# Redesigning a nanobody against restriction endonuclease subunit S

Target, from restriction endonuclease subunit S of Lactobacillus delbrueckii: WEWVRLGDVTRILMGQAPKGDTVSSNKENGIEFHQGKTFFGPKVIQRSDKYTSQDNKIIDAGTIVMAVRAPVGNVNLCDRKIYIGRGLAGIKPLKSGVNLLYLYNYLLTRKTHFESQATGSTFKAINGKIIENEVVPLPPLA

Starting nanobody, numbered sequentially along its chain: DVQLQESGGGLVQAGGSLRLSCAASGSILDFESIGWWRQAPGKEREFVARIVPGETTDLADSVKGRFTISIDSAENTLALQMNRLKPEDTAVYYCFALGSSIYWGQGTQVTVSS

Modelled complex:
Amino acid sequence: WEWVRLGDVTRILMGQAPKGDTVSSNKENGIEFHQGKTFFGPKVIQRSDKYTSQDNKIIDAGTIVMAVRAPVGNVNLCDRKIYIGRGLAGIKPLKSGVNLLYLYNYLLTRKTHFESQATGSTFKAINGKIIENEVVPLPPLA
Amino acid sequence: DVQLQESGGGLVQAGGSLRLSCAASGSILDFESIGWWRQAPGKEREFVARIVPGETTDLADSVKGRFTISIDSAENTLALQMNRLKPEDTAVYYCFALGSSIYWGQGTQVTVSS
Repeated sequence: WEWVRLGDVTRILMGQAPKGDTVSSNKENGIEFHQGKTFFGPKVIQRSDKYTSQDNKIIDAGTIVMAVRAPVGNVNLCDRKIYIGRGLAGIKPLKSGVNLLYLYNYLLTRKTHFESQATGSTFKAINGKIIENEVVPLPPLA
Repeated sequence: DVQLQESGGGLVQAGGSLRLSCAASGSILDFESIGWWRQAPGKEREFVARIVPGETTDLADSVKGRFTISIDSAENTLALQMNRLKPEDTAVYYCFALGSSIYWGQGTQVTVSS
């Protein structure tokens, strides 16, 4: 078994709050927007009720979405293009890197670890550096 | 190693119907999400519909009320029933699955004439 940095086998995108005037409940006004984990399903992210015309924080299918602001560490799979806000990060395996479902299941076991690394007073958070520096065991070939 | 194969595309008049099918080499119920995307000429591929097996069904707003997505577990196929077709539904339709990776079919052409 080989231990690697998550940042070395994935592409990580930290979410960002869109400008308030770009956000609407009208689905004709842009891309589905997720501020935090509100619409996480059991495994796959469900449809939100907000949209944004901003395009600088879009993730695509095959991305793991992690909650990064209180509560921290919950994960879901993303199966479409969505805009992610400050409460979320996207974690996408590099093309020849780690298996998506292996990584998803590993990160499910890491919630308490991420919670222990969260900083802040009332609304604890983790940053991209904490996510990038997470160590992941890779099983031998097959 | 997952193979997806679409069928059922063709030419249809506006207001008509088509049924697309997608056969999978593995069990369809084992995917985390399975569905349909489409790509019109000169446009990016866009979401049409998906099923999270055992959980939810979700459709793009542009097709709600006209399209129905379903799984036939006995035949191990995914279907897209398309009713009240419009010229703007003209596109190549792709079967899509999310599993250990992202899997795409080769696509089937749907053309809606006025």

All structures and binding effects described here were computed, not measured.

## Step 1

Swapping binder arginine 50 to isoleucine, leucine 59 to glycine and serine 100 to glutamate was expected to hurt greatly. In CDR2, Arg50 had formed a salt bridge with target Asp79, which isoleucine cannot replace; the other two had bonded through their backbones. The variant could not be placed reliably, so blaming that bridge remained an inference.

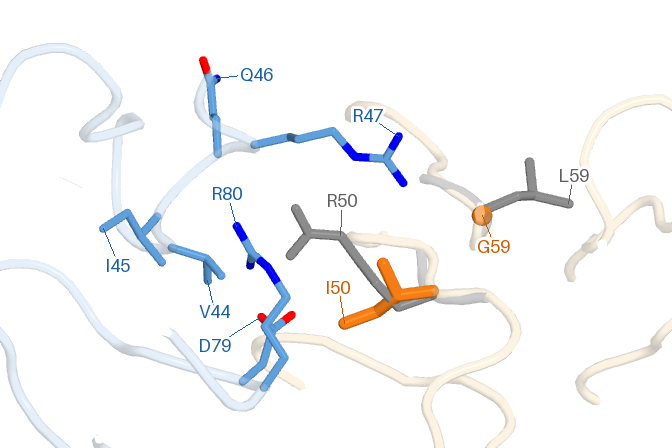
Arginine 50 to isoleucine and leucine 59 to glycine, overlaid on the starting pose near target Arg47 and Asp79 (old side chains gray, new orange, target blue). Here and below, any dashes link polar atoms that lie close in one sampled model; the text follows the consensus of the predictions, so the two can differ.

## Step 2

Together, aspartate 30 to serine, glutamate 32 to proline and valine 52 to isoleucine were expected to help greatly. In CDR1, Pro32 traded a salt bridge with target Lys43 for packing against it, still touching target Leu77 and Leu101. Ile52 stayed against target Val44, Ser30 made no lasting contact, and Ser100 gained a hydrogen bond to target Asn99. Nonpolar side chains plausibly suited this greasy patch, though no swap was isolated. This design became the template for further swaps.

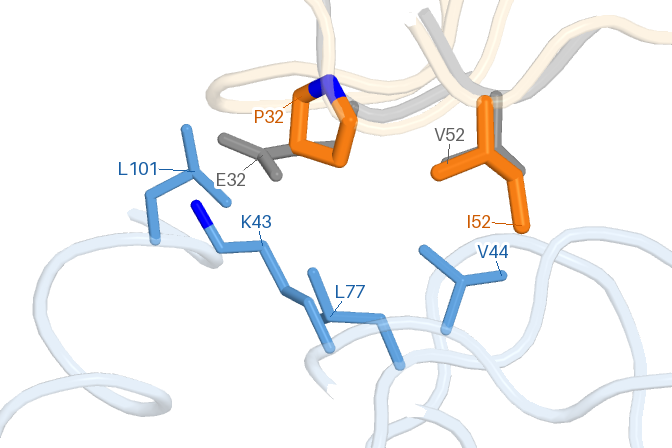
Glutamate 32 to proline and valine 52 to isoleucine, with target Lys43, Val44, Leu77 and Leu101.

## Step 3

Aspartate 58 to tyrosine, leucine 59 to isoleucine and leucine 98 to phenylalanine were expected to hurt badly. Asp58 had paired with target Arg47, while Leu98 in CDR3 had nestled against target Leu77, Asp79 and Leu100. Lost charge or crowding may have mattered, but no dependable pose emerged.

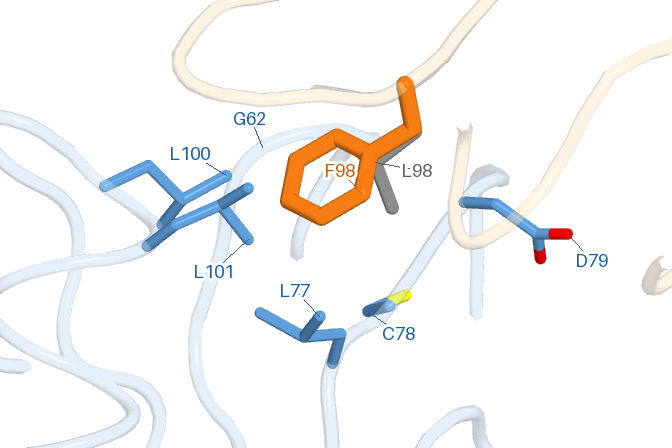
Leucine 98 to phenylalanine, overlaid on the template's pose near target Leu77, Asp79 and Leu100.

## Step 4

The prediction for leucine 98 to threonine with isoleucine 102 to asparagine was that they would hurt severely. Thr98 only grazed the target. Asn102 hydrogen-bonded to the backbone of target Ala61 and Gly62, but those bonds apparently could not repay the lost hydrophobic packing.

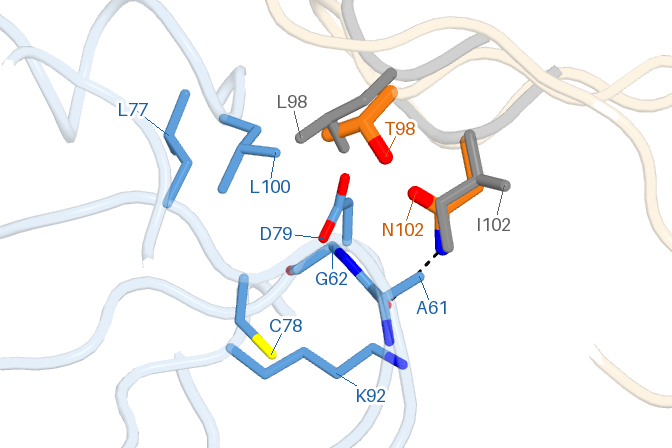
Leucine 98 to threonine and isoleucine 102 to asparagine, with target Ala61, Gly62 and Leu77.

## Step 5

Arginine 50 to methionine, threonine 56 to alanine and serine 100 to threonine were expected to hurt greatly. Methionine kept much of arginine's length without the charge that matched target Asp79. That was a plausible cause, although the binder's placement was uncertain.

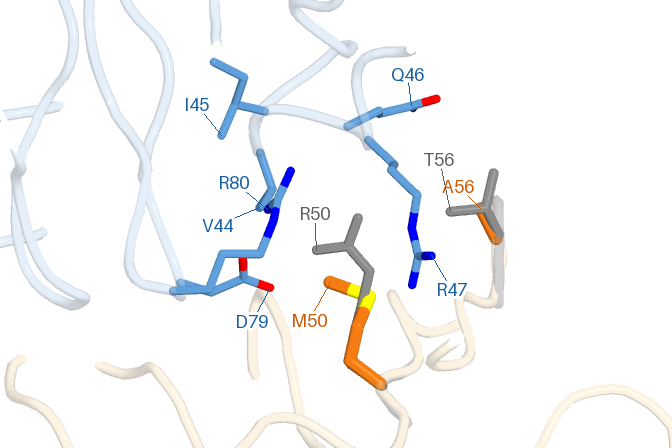
Arginine 50 to methionine and threonine 56 to alanine, overlaid on the template's pose near target Gln46 and Asp79.

## Step 6

Two CDR3 swaps, phenylalanine 96 to arginine and glycine 99 to phenylalanine, were expected to hurt. Arg96 bonded to the backbone of target Asp79 but gave up the ring's packing against target Ala61 and Asp79. Phe99 leaned on target Leu101, while its neighbors lost contacts with target Asn99 and Leu100, suggesting a disturbed loop.

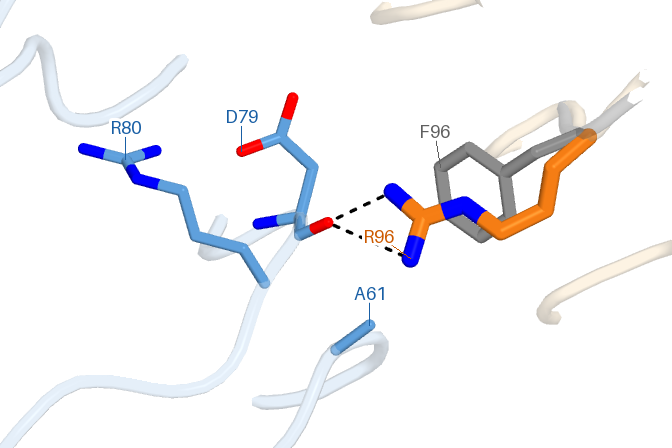
Phenylalanine 96 to arginine, with target Ala61, Asp79 and Arg80.

## Step 7

This step combined serine 33 to tyrosine, arginine 50 to tyrosine and serine 100 to threonine, and was expected to hurt badly. Ser33 and Arg50 had both held target Asp79, by a hydrogen bond and a salt bridge respectively. Two bulky rings probably fitted poorly there, but no trustworthy pose showed it.

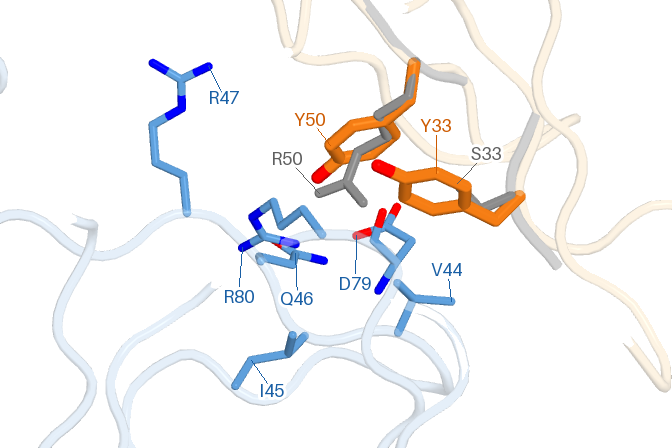
Serine 33 and arginine 50 to tyrosine, overlaid on the template's pose near target Asp79 and Arg80.

## Step 8

Glutamate 55 to leucine, serine 100 to leucine and isoleucine 102 to histidine were expected to hurt severely. Leu55 still touched target Pro42. The binder's new Leu100 met target Asn99 and Leu101 but lost the backbone hydrogen bond to target Leu100. His102 left target Ala61 and Leu98 left target Asp79, suggesting that CDR3 sat less snugly.

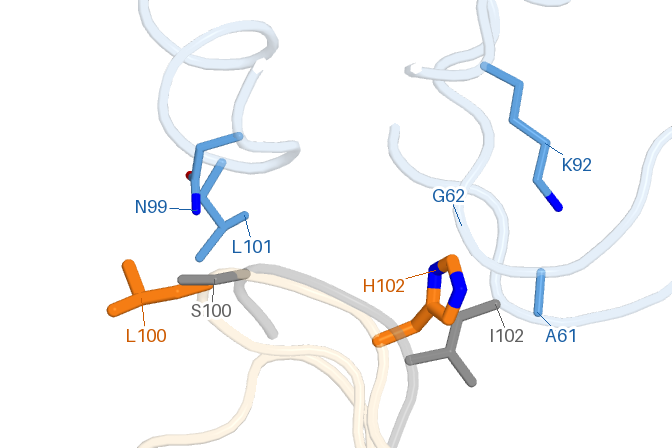
Serine 100 to leucine and isoleucine 102 to histidine, with target Gly62, Asn99 and Leu101.

## Step 9

Changing serine 33 to asparagine, phenylalanine 96 to tyrosine and serine 100 to threonine was expected to hurt greatly. Ser33 and Phe96 had both contacted target Asp79, where even modest enlargement may have been too much. The modelled complex was too uncertain to tell.

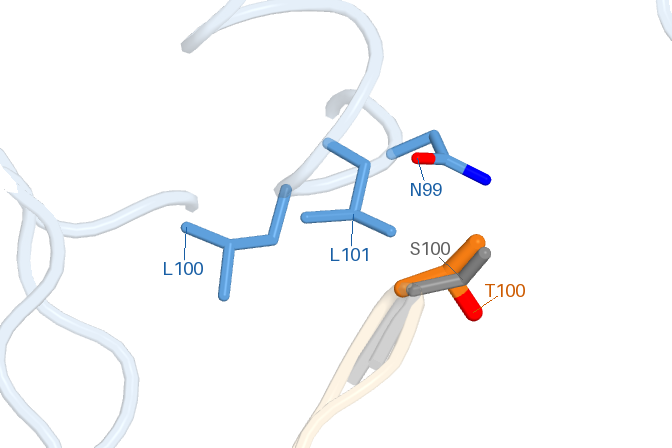
Serine 100 to threonine, overlaid on the template's pose near target Asn99, Leu100 and Leu101.

## Step 10

Proline 32 to leucine, serine 33 to threonine and serine 100 to alanine were expected to hurt badly. The swaps removed proline's rigidity, added a branch beside target Asp79 and deleted a hydroxyl near target Asn99. Without a reliable pose, the contacts could not identify the cause.

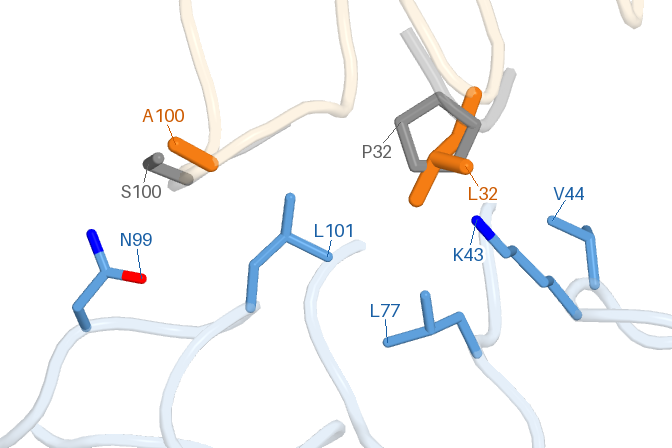
Proline 32 to leucine and serine 100 to alanine, with target Lys43, Leu77 and Asn99.

## Step 11

Pairing aspartate 58 to serine with serine 100 to threonine was expected to hurt. Ser58 lost the salt bridge to target Arg47. Thr100 kept the backbone bond to target Leu100 but rested against target Asn99 without hydrogen-bonding. Either polar loss could have contributed.

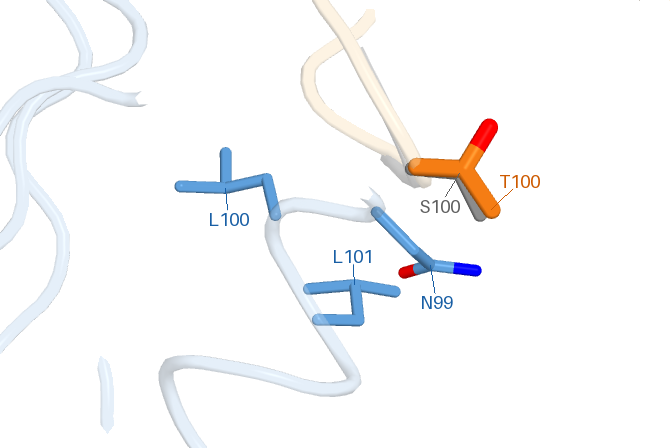
Serine 100 to threonine, with target Asn99, Leu100 and Leu101.

## Step 12

Aspartate 58 to serine, now with phenylalanine 96 to tyrosine, was expected to hurt. The bridge to target Arg47 vanished, and Tyr96 exchanged its packing for a bond to the backbone of target Asp79. As in step 6, that bond seemed insufficient compensation.

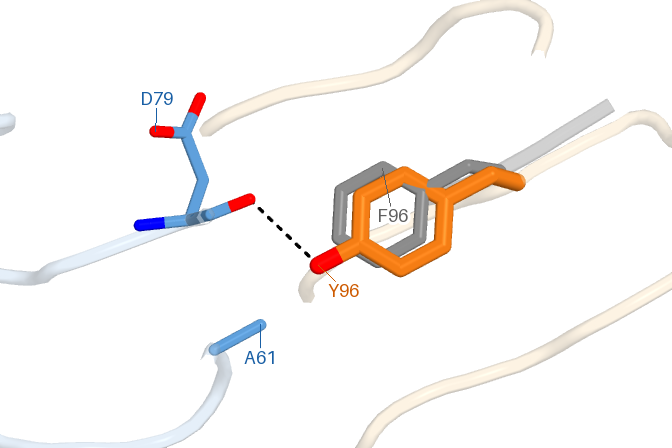
Phenylalanine 96 to tyrosine, with target Ala61 and Asp79.

## Step 13

Threonine 56 to isoleucine and isoleucine 102 to threonine were expected to help. In CDR2, Ile56 settled against target Gln46, which threonine had only brushed. Arg50 gained a bond to the backbone of target Ile45, and both Arg50 and Asp58 now packed against their salt-bridge partners. Thr102 kept target Ala61 but released Gly62, and Ser100 lost its bond to target Asn99. A closer CDR2 fit apparently outweighed those losses, and this design became the template.

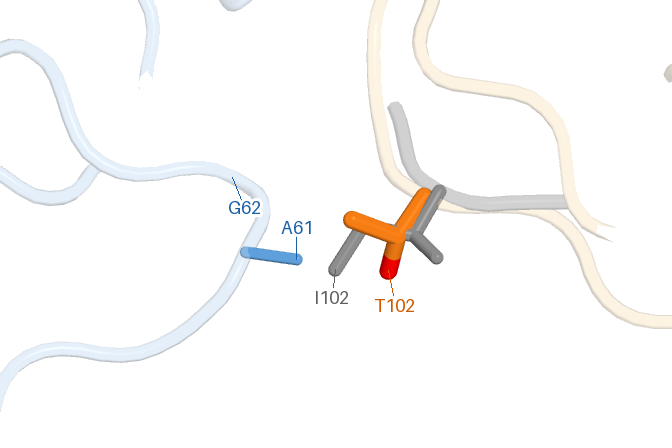
Isoleucine 102 to threonine, with target Ala61 and Gly62.

## Step 14

In combination, proline 32 to glutamine, glutamate 55 to tyrosine and glycine 99 to tryptophan were expected to hurt. Tyr55 retained target Pro42 and Trp99 lay against target Leu101, but Gln32 lost target Lys43. Arg50 also lost its bond to target Ile45 and its packing against Asp79, so the added bulk may have loosened the fit.

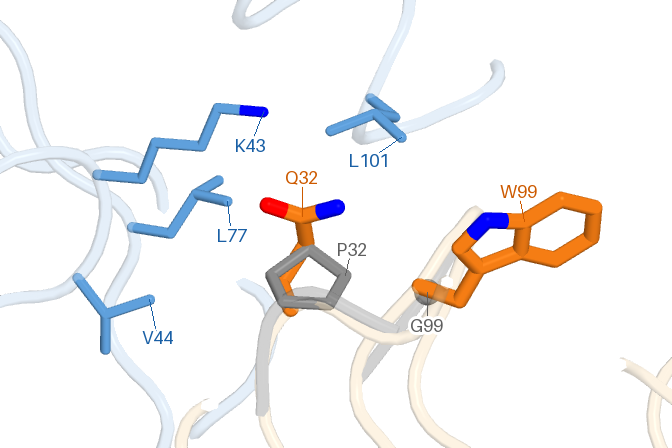
Proline 32 to glutamine and glycine 99 to tryptophan, with target Lys43, Leu77 and Leu101.

## Step 15

Arginine 50 to serine with glutamate 55 to glycine was expected to hurt severely. Neither shortened residue stayed in contact, the binder shifted, and Ile52 came away from target Val44. This supported reading Arg50 as an anchor, though it was never swapped alone.

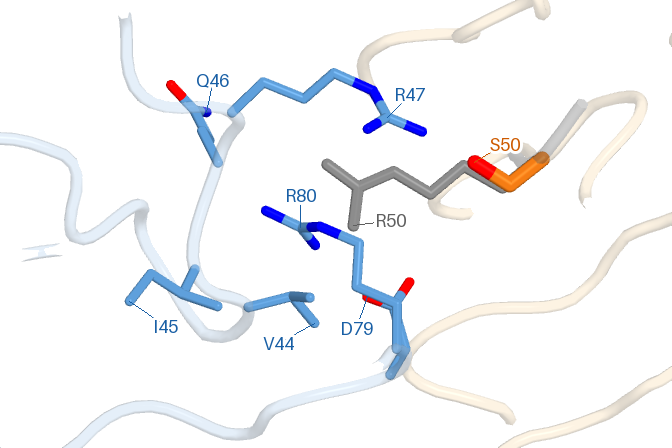
Arginine 50 to serine, with target Ile45, Asp79 and Arg80.

## Step 16

Swapping phenylalanine 96 to proline and serine 100 to alanine was expected to hurt greatly. Both positions disengaged, and Asp58, Leu98 and Thr102 lost packing, although Tyr103 reached target Ala61. Proline may have distorted the base of CDR3.

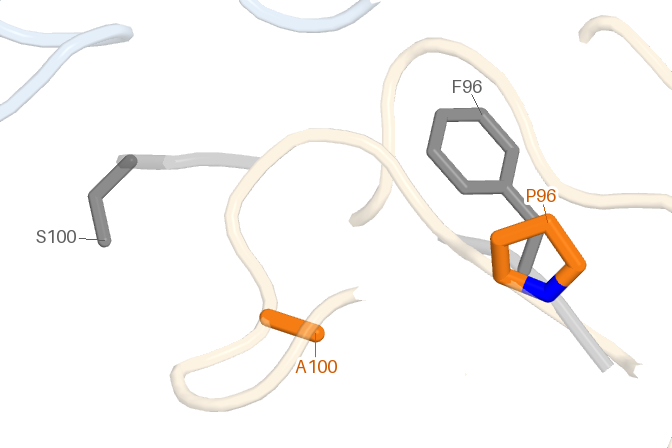
Phenylalanine 96 to proline and serine 100 to alanine, with the template overlaid on the new pose.

## Step 17

Proline 32 to tyrosine and isoleucine 52 to phenylalanine were expected to hurt badly. The old residues had covered target Lys43, Val44, Leu77 and Leu101. Aromatic rings were perhaps too large for that patch, though no convincing pose was found.

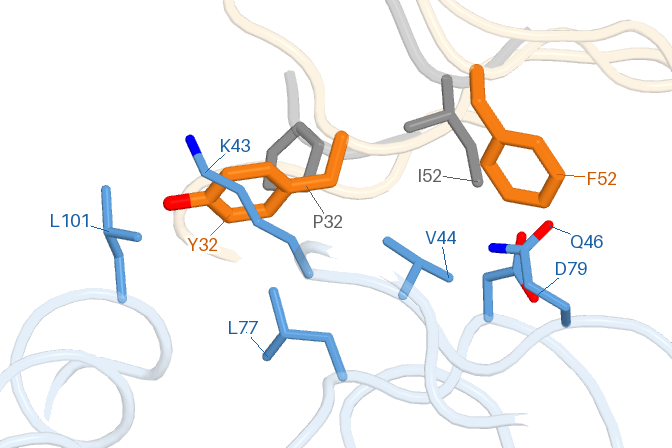
Proline 32 to tyrosine and isoleucine 52 to phenylalanine, with target Lys43, Val44 and Leu77.

## What the predictions favored

The best design came from step 13: DVQLQESGGGLVQAGGSLRLSCAASGSILSFPSIGWWRQAPGKEREFVARIIPGEITDLADSVKGRFTISIDSAENTLALQMNRLKPEDTAVYYCFALGSSTYWGQGTQVTVSS

It carried Ser30, Pro32, Ile52, Ile56 and Thr102, which together were expected to help greatly over the start, and its interface was predicted with confidence.

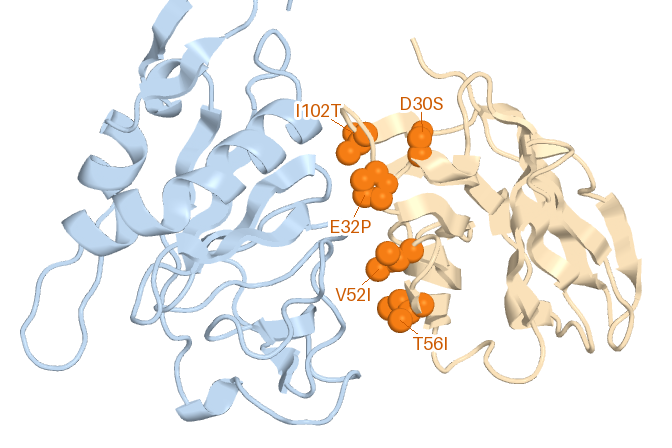
The final complex, with the target pale blue, the binder pale orange and changed side chains as orange spheres.

The predictions favored matched charges: binder Arg50, supported by a small Ser33, at target Asp79, and binder Asp58 at target Arg47. Framework Asp61 also paired with target Lys27 but was never varied.

Around these, they favored nonpolar, nonaromatic side chains: Pro32 against target Lys43, Leu77 and Leu101, Ile52 against target Val44, and Ile56 against target Gln46. In CDR3, they preferred Phe96 and Thr102 against target Ala61, Leu98 against target Leu77 and Leu100, and Ser100 holding the backbone of target Leu100.

They disfavored removing the paired charges, adding bulk at binder positions 32, 33 or 99, and trading packing at 96 or 98 for polar groups. Because every step combined swaps, these preferences for single positions remained inferences.